Interviewer: How does a small protein grip a surface that is part grease, part charge? This site on an acyl carrier protein, the carrier that shuttles growing acyl chains between enzymes, mixes leucines, isoleucines and phenylalanines with serines, acids and arginines. The binder is a 79-residue minibinder.
Target sequence: MTTMNDGGLDELRKWVLDKHPELEDIDLDLDIIDSRIVSSLEFISLLLFVEELRGEPLLSDDVQLESFRTLRMINDNFLVR
Starting binder: SSNSKKTLIKVAIQFLDYFLKPEGGEFGDFPFDLDDKDVDYQELLDKMEKRLDIIAEEKGINVEELKKAIKKLKEIVNQ

Designer: The binder has to bury oily side chains without leaving polar groups unpaired. Both structures and outcomes here are computed, not measured: each mutation is judged from a modelled complex and how favorable its interface looks.

Interviewer: Suppose K10D were present in the starting binder. Would it become a poorer binder of the target?

Designer: Lys10, on the binder's first helix, has no steady contact with the target. The prediction is yes, a poorer one, so the start remains the running best. Asp10 has no reliably placed position either. The mutation reverses a charge, but the contacts don't explain the loss.

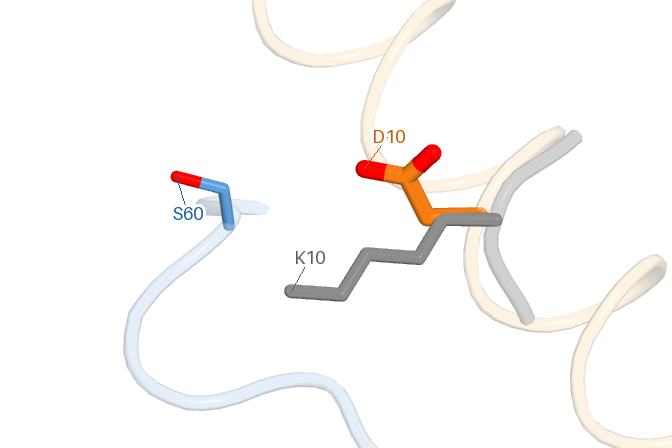
K10D on the binder, with the old side chain in gray, the new one in orange and the target's Ser60 in blue. These views use one predicted model apiece and draw its polar contacts as dashes; a bond that most other predictions lack is treated as absent in the text.

Interviewer: Estimate whether P22Q improves, impairs or maintains binding.

Designer: Pro22 sits late in the same helix and makes no steady target contact. The mutation likely improves binding, by a large predicted margin, and this design becomes the running best. The Gln22 side chain hydrogen-bonds to target Asp34 and to the backbone of Ile33, while its own backbone bonds to Arg36. Proline's side chain has no polar group to offer, which probably accounts for much of the gain.

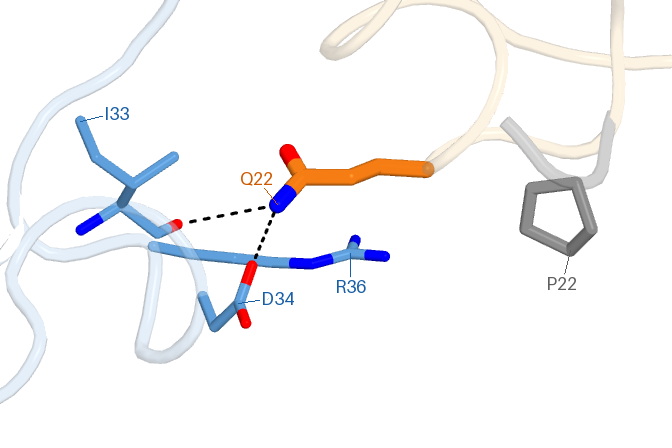
P22Q near target residues Ile33, Asp34 and Arg36, with the old binder laid onto the new pose.

Interviewer: With Gln22 kept, is Y18L harmful or helpful to the complex?

Designer: Binder Tyr18 lies against the target's Ile33 and Leu65 and hydrogen-bonds to Asp34. The mutation is predicted to be harmful, severely so, and the running best stands. Leu18 keeps only Leu65, and neighboring Phe19 loses Ile33, Ser39 and Phe43. Leucine is oily enough for Leu65 but cannot hydrogen-bond to Asp34, a likely part of the cost.

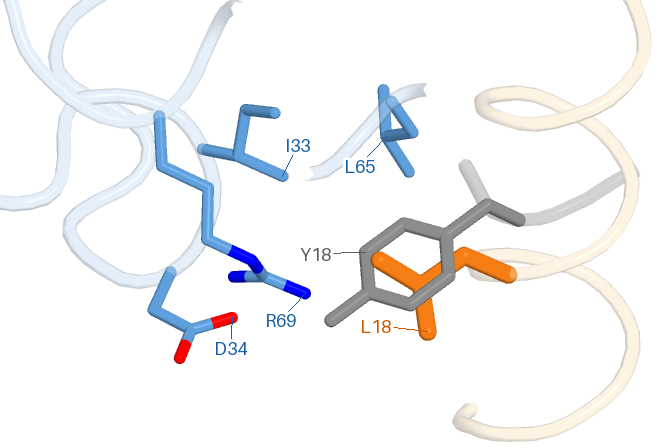
Y18L beside target residues Ile33, Asp34, Leu65 and Arg69.

Interviewer: Now the middle of that helix. Suppose L8F were present: a poorer binder?

Designer: Leu8 nestles against target Leu47 and Leu48. Yes, a poorer one is predicted, and the running best is unchanged. Phe8 keeps both leucines and adds Ile44, yet Ile76 on the binder's third helix lets go of Leu48. The bulkier ring may be disturbing its surroundings.

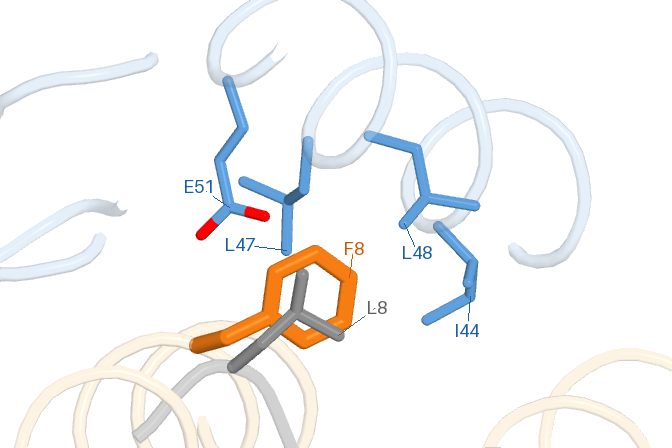
L8F facing target residues Ile44, Leu47, Leu48 and Glu51.

Interviewer: Same position, opposite direction. Does L8S improve, impair or maintain binding?

Designer: The starting point is again Leu8 on Leu47 and Leu48. The mutation likely impairs binding, and by a wide predicted margin, so Leu8 stays. Ser8 gains a hydrogen bond to target Glu51 but gives up both leucines. One polar contact seems a poor trade for lost oily contact.

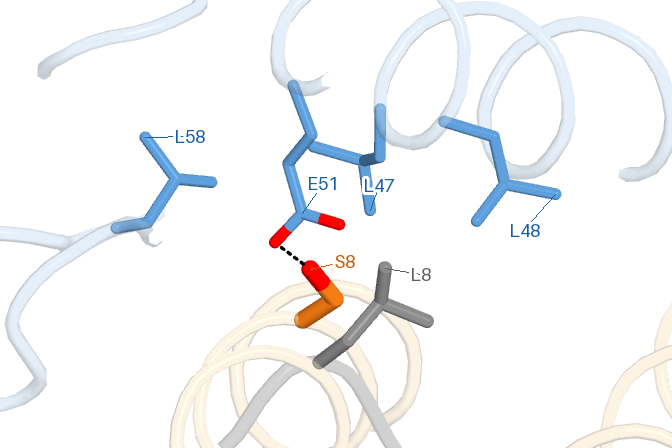
L8S with target residues Leu47, Leu48, Glu51 and Leu58.

Interviewer: On the third helix, is A69R harmful or helpful?

Designer: Ala69 rests on target Ser40. The mutation is predicted to be harmful, again severely, and is not carried forward. The model finds no trustworthy placement for Arg69. A long, charged side chain may simply not fit where a methyl group did.

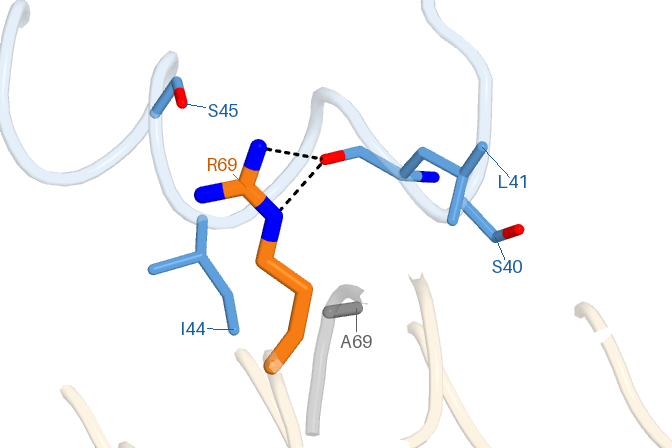
A69R near target residues Ser40, Leu41, Ile44 and Ser45.

Interviewer: Suppose E65H were present in the running best. A poorer binder?

Designer: The Glu65 side chain hydrogen-bonds to target Ser39, and its backbone bonds to Ser40. Yes, a poorer one is predicted, so Glu65 remains. His65 keeps the backbone bond and adds a side-chain bond to Ser40, but loses Ser39. Contacts made by Phe19, Gln22 and Leu66 thin out too. Losing the acid's negative charge may matter.

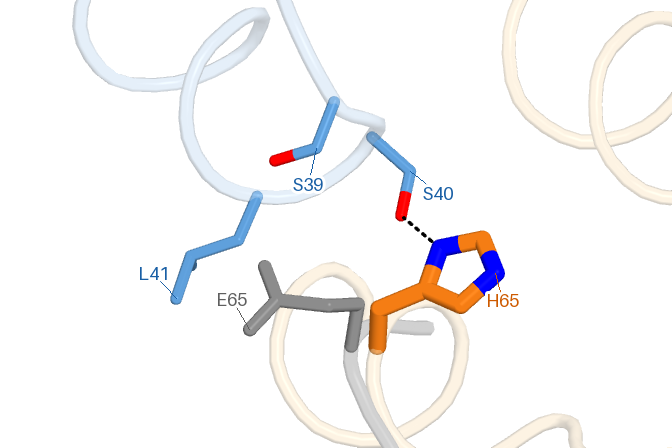
E65H beside target residues Ser39, Ser40 and Leu41.

Interviewer: Estimate the effect of L16Q.

Designer: Leu16, on the first helix, only grazes target Ser40. The mutation likely maintains binding, and the running best keeps Leu16. Gln16 makes equally light contact with Ser40 and Ile44. With so little touching the target, a change in polarity probably costs little.

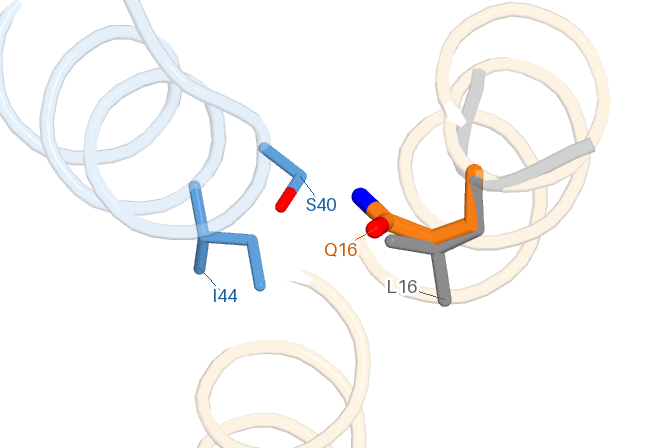
L16Q near target residues Ser40 and Ile44.

Interviewer: Is I76M, near the end of the binder, harmful or helpful?

Designer: Ile76 leans on target Leu48. Harmful, according to the prediction, and the mutation is dropped. Met76 touches Ile44 and Leu48 only lightly. Far from the mutation, Phe19 loses Ile33 and Phe43, and Gln22 loses its bond to the backbone of Ile33. Methionine is just as oily, so its different shape may be the problem.

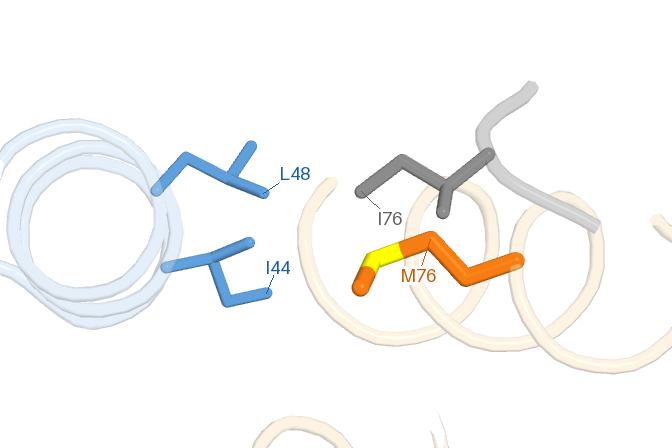
I76M against target residues Ile44 and Leu48.

Interviewer: Back to position 8. Suppose L8I were present: a poorer binder?

Designer: Leu8 still covers Leu47 and Leu48. No, about as good as before is the prediction, so Leu8 stays. Ile8 covers the same two leucines, though Ile76 loses Leu48. The two side chains match in size and oiliness, which likely explains the tie.

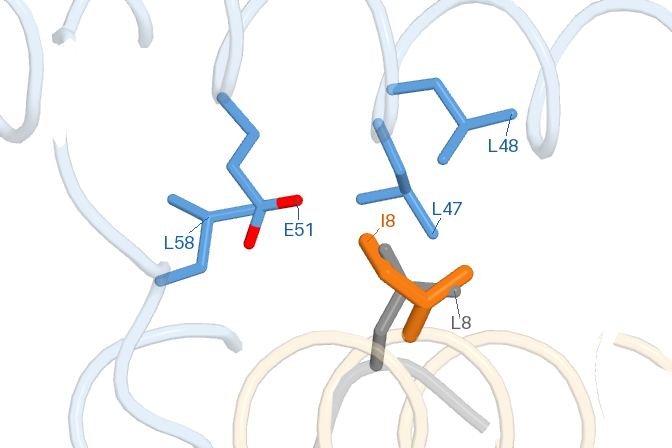
L8I with target residues Leu47, Leu48, Glu51 and Leu58.

Interviewer: Does F15T improve, impair or maintain binding?

Designer: Phe15 is in broad contact with target Phe43, Gln64, Leu65 and Phe68. The mutation likely improves binding, a plain predicted gain, and Thr15 joins Gln22 in the running best. Thr15 itself touches less, just Phe43 and Leu65. Elsewhere, binder Lys5 forms a salt bridge with Glu51, and Leu8 now reaches Glu51 as well. The smaller side chain may let the helix settle better, but the contacts don't prove it.

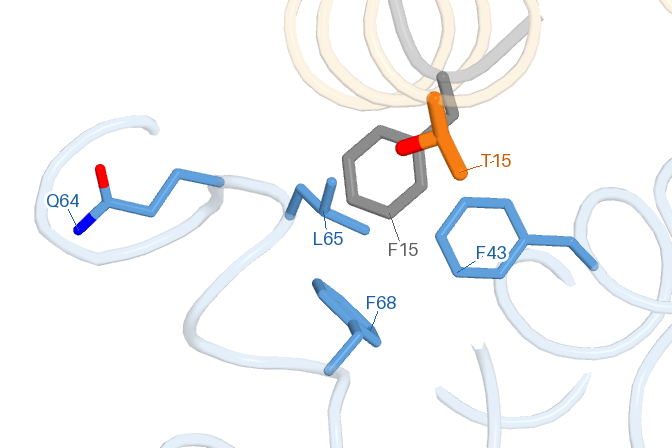
F15T near target residues Phe43, Gln64, Leu65 and Phe68.

Interviewer: On this new background, is T7I harmful or helpful?

Designer: Thr7 lies against target Leu58, Leu59 and Val63. Neither; the prediction is roughly neutral, and Thr7 is retained. Ile7 touches the same three residues. Both side chains are modest in size, and the extra oiliness brings no visible advantage.

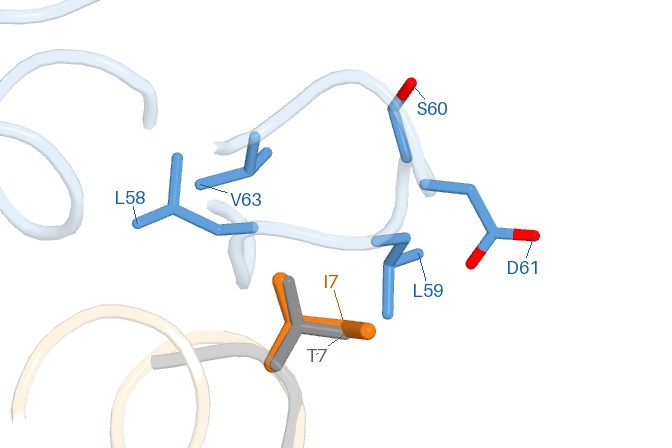
T7I beside target residues Leu58, Leu59, Ser60, Asp61 and Val63.

Interviewer: Suppose A12T were present. A poorer binder?

Designer: Ala12 brushes target Phe43, Ile44 and Leu47. Yes, a poorer one is predicted, and Ala12 stays. Thr12 presses more firmly on Phe43 and Ile44, but the Lys5 salt bridge to Glu51 disappears, as does Leu8's contact there. The added bulk may shift the helix.

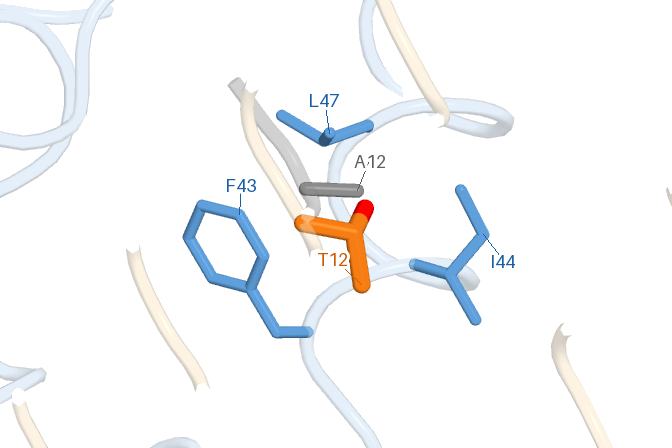
A12T facing target residues Phe43, Ile44 and Leu47.

Interviewer: And E65D: improved, impaired or maintained?

Designer: Glu65 bonds to Ser39 through its side chain and to Ser40 through its backbone. The mutation likely maintains binding, so the running best keeps Glu65. The Asp65 side chain hydrogen-bonds to Ser40 and to the backbone of Ser40 and Leu41. It is still an acid, which probably lets it find new partners among these groups.

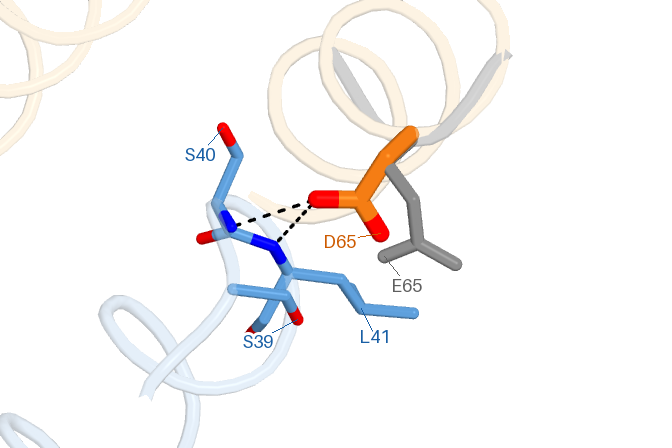
E65D with target residues Ser39, Ser40 and Leu41.

Interviewer: Is A69Y harmful or helpful?

Designer: Ala69 now touches target Ser40 and Leu41. Harmful, by a large predicted margin, and Ala69 is kept. Tyr69 does reach Ser40, Phe43 and Ile44, but Lys5 and Leu8 both lose Glu51. More contact at this spot doesn't pay, perhaps because the ring is too big for it.

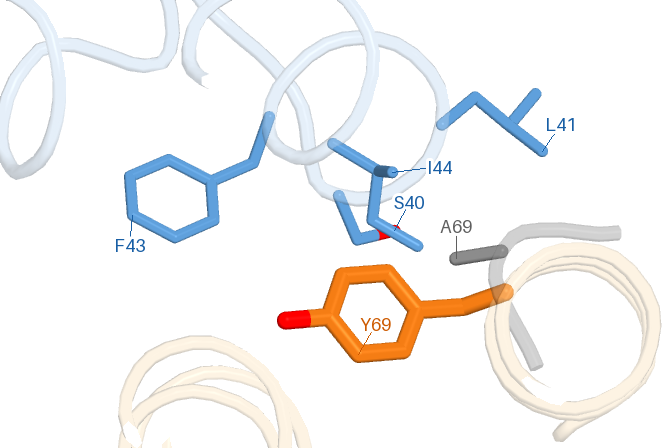
A69Y among target residues Ser40, Leu41, Phe43 and Ile44.

Interviewer: Suppose S4R were present, near the start of the first helix. A poorer binder?

Designer: Ser4 touches only target Pro57. No, a better one is predicted, by a plain margin, and Arg4 enters the running best. It keeps Pro57 and forms a salt bridge with Glu51, replacing the one from Lys5. Opposite charges, plus a longer reach, likely favor arginine here.

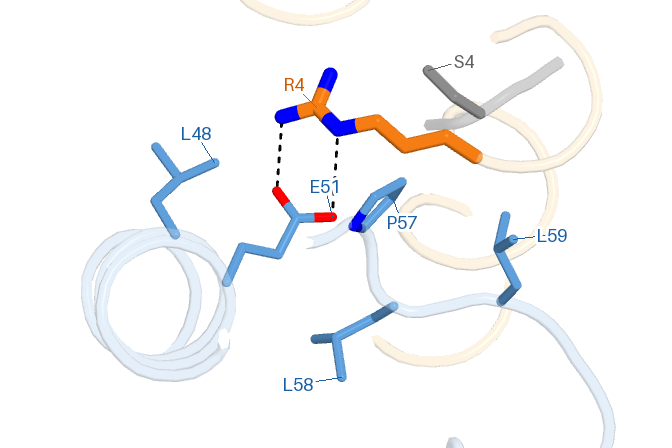
S4R near target residues Leu48, Glu51, Pro57, Leu58 and Leu59.

Interviewer: Where does that leave the binder?

Designer: The overall best carries P22Q, F15T and S4R, and is predicted to be far better than the start. Whether it really binds is unknown.
Final binder: SSNRKKTLIKVAIQTLDYFLKQEGGEFGDFPFDLDDKDVDYQELLDKMEKRLDIIAEEKGINVEELKKAIKKLKEIVNQ

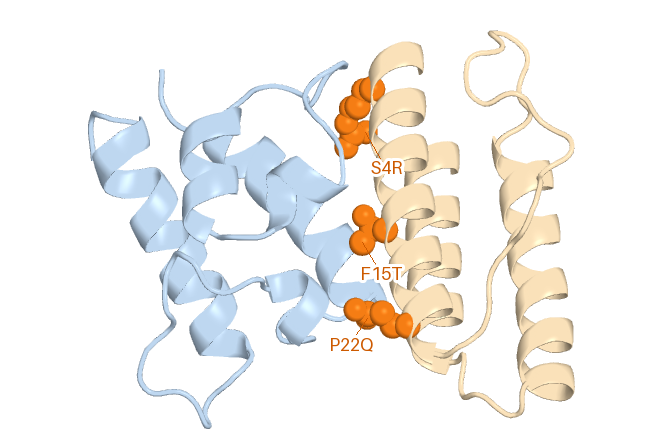
The whole final complex, with the target in pale blue, the binder in pale orange and the side chains that differ from the start as orange spheres.

Interviewer: So what does this target want from a binder?

Designer: The predictions favor a first helix that is oily in the middle and polar toward its ends. Position 8 wants a mid-sized oily side chain against Leu47: leucine and isoleucine tie, phenylalanine does worse and serine much worse. Position 18 favors tyrosine, which pairs with Asp34 while covering Ile33 and Leu65. Glutamine at 22 suits Asp34 and Arg36, and arginine at 4 suits Glu51.

On the third helix, position 65 favors an acid near Ser39 and Ser40, of either length. Position 69 wants to stay small, since arginine and tyrosine both do badly. Isoleucine beats methionine at 76, against Leu48.

Bulk isn't automatically good: threonine beats phenylalanine at 15, while alanine beats threonine at 12. Positions 7 and 16 tolerate the one swap tried at each. Avoid aspartate at 10, though the reason stays unclear. Above all, don't judge a mutation by its own contacts alone, because several predicted losses come with contacts slipping elsewhere.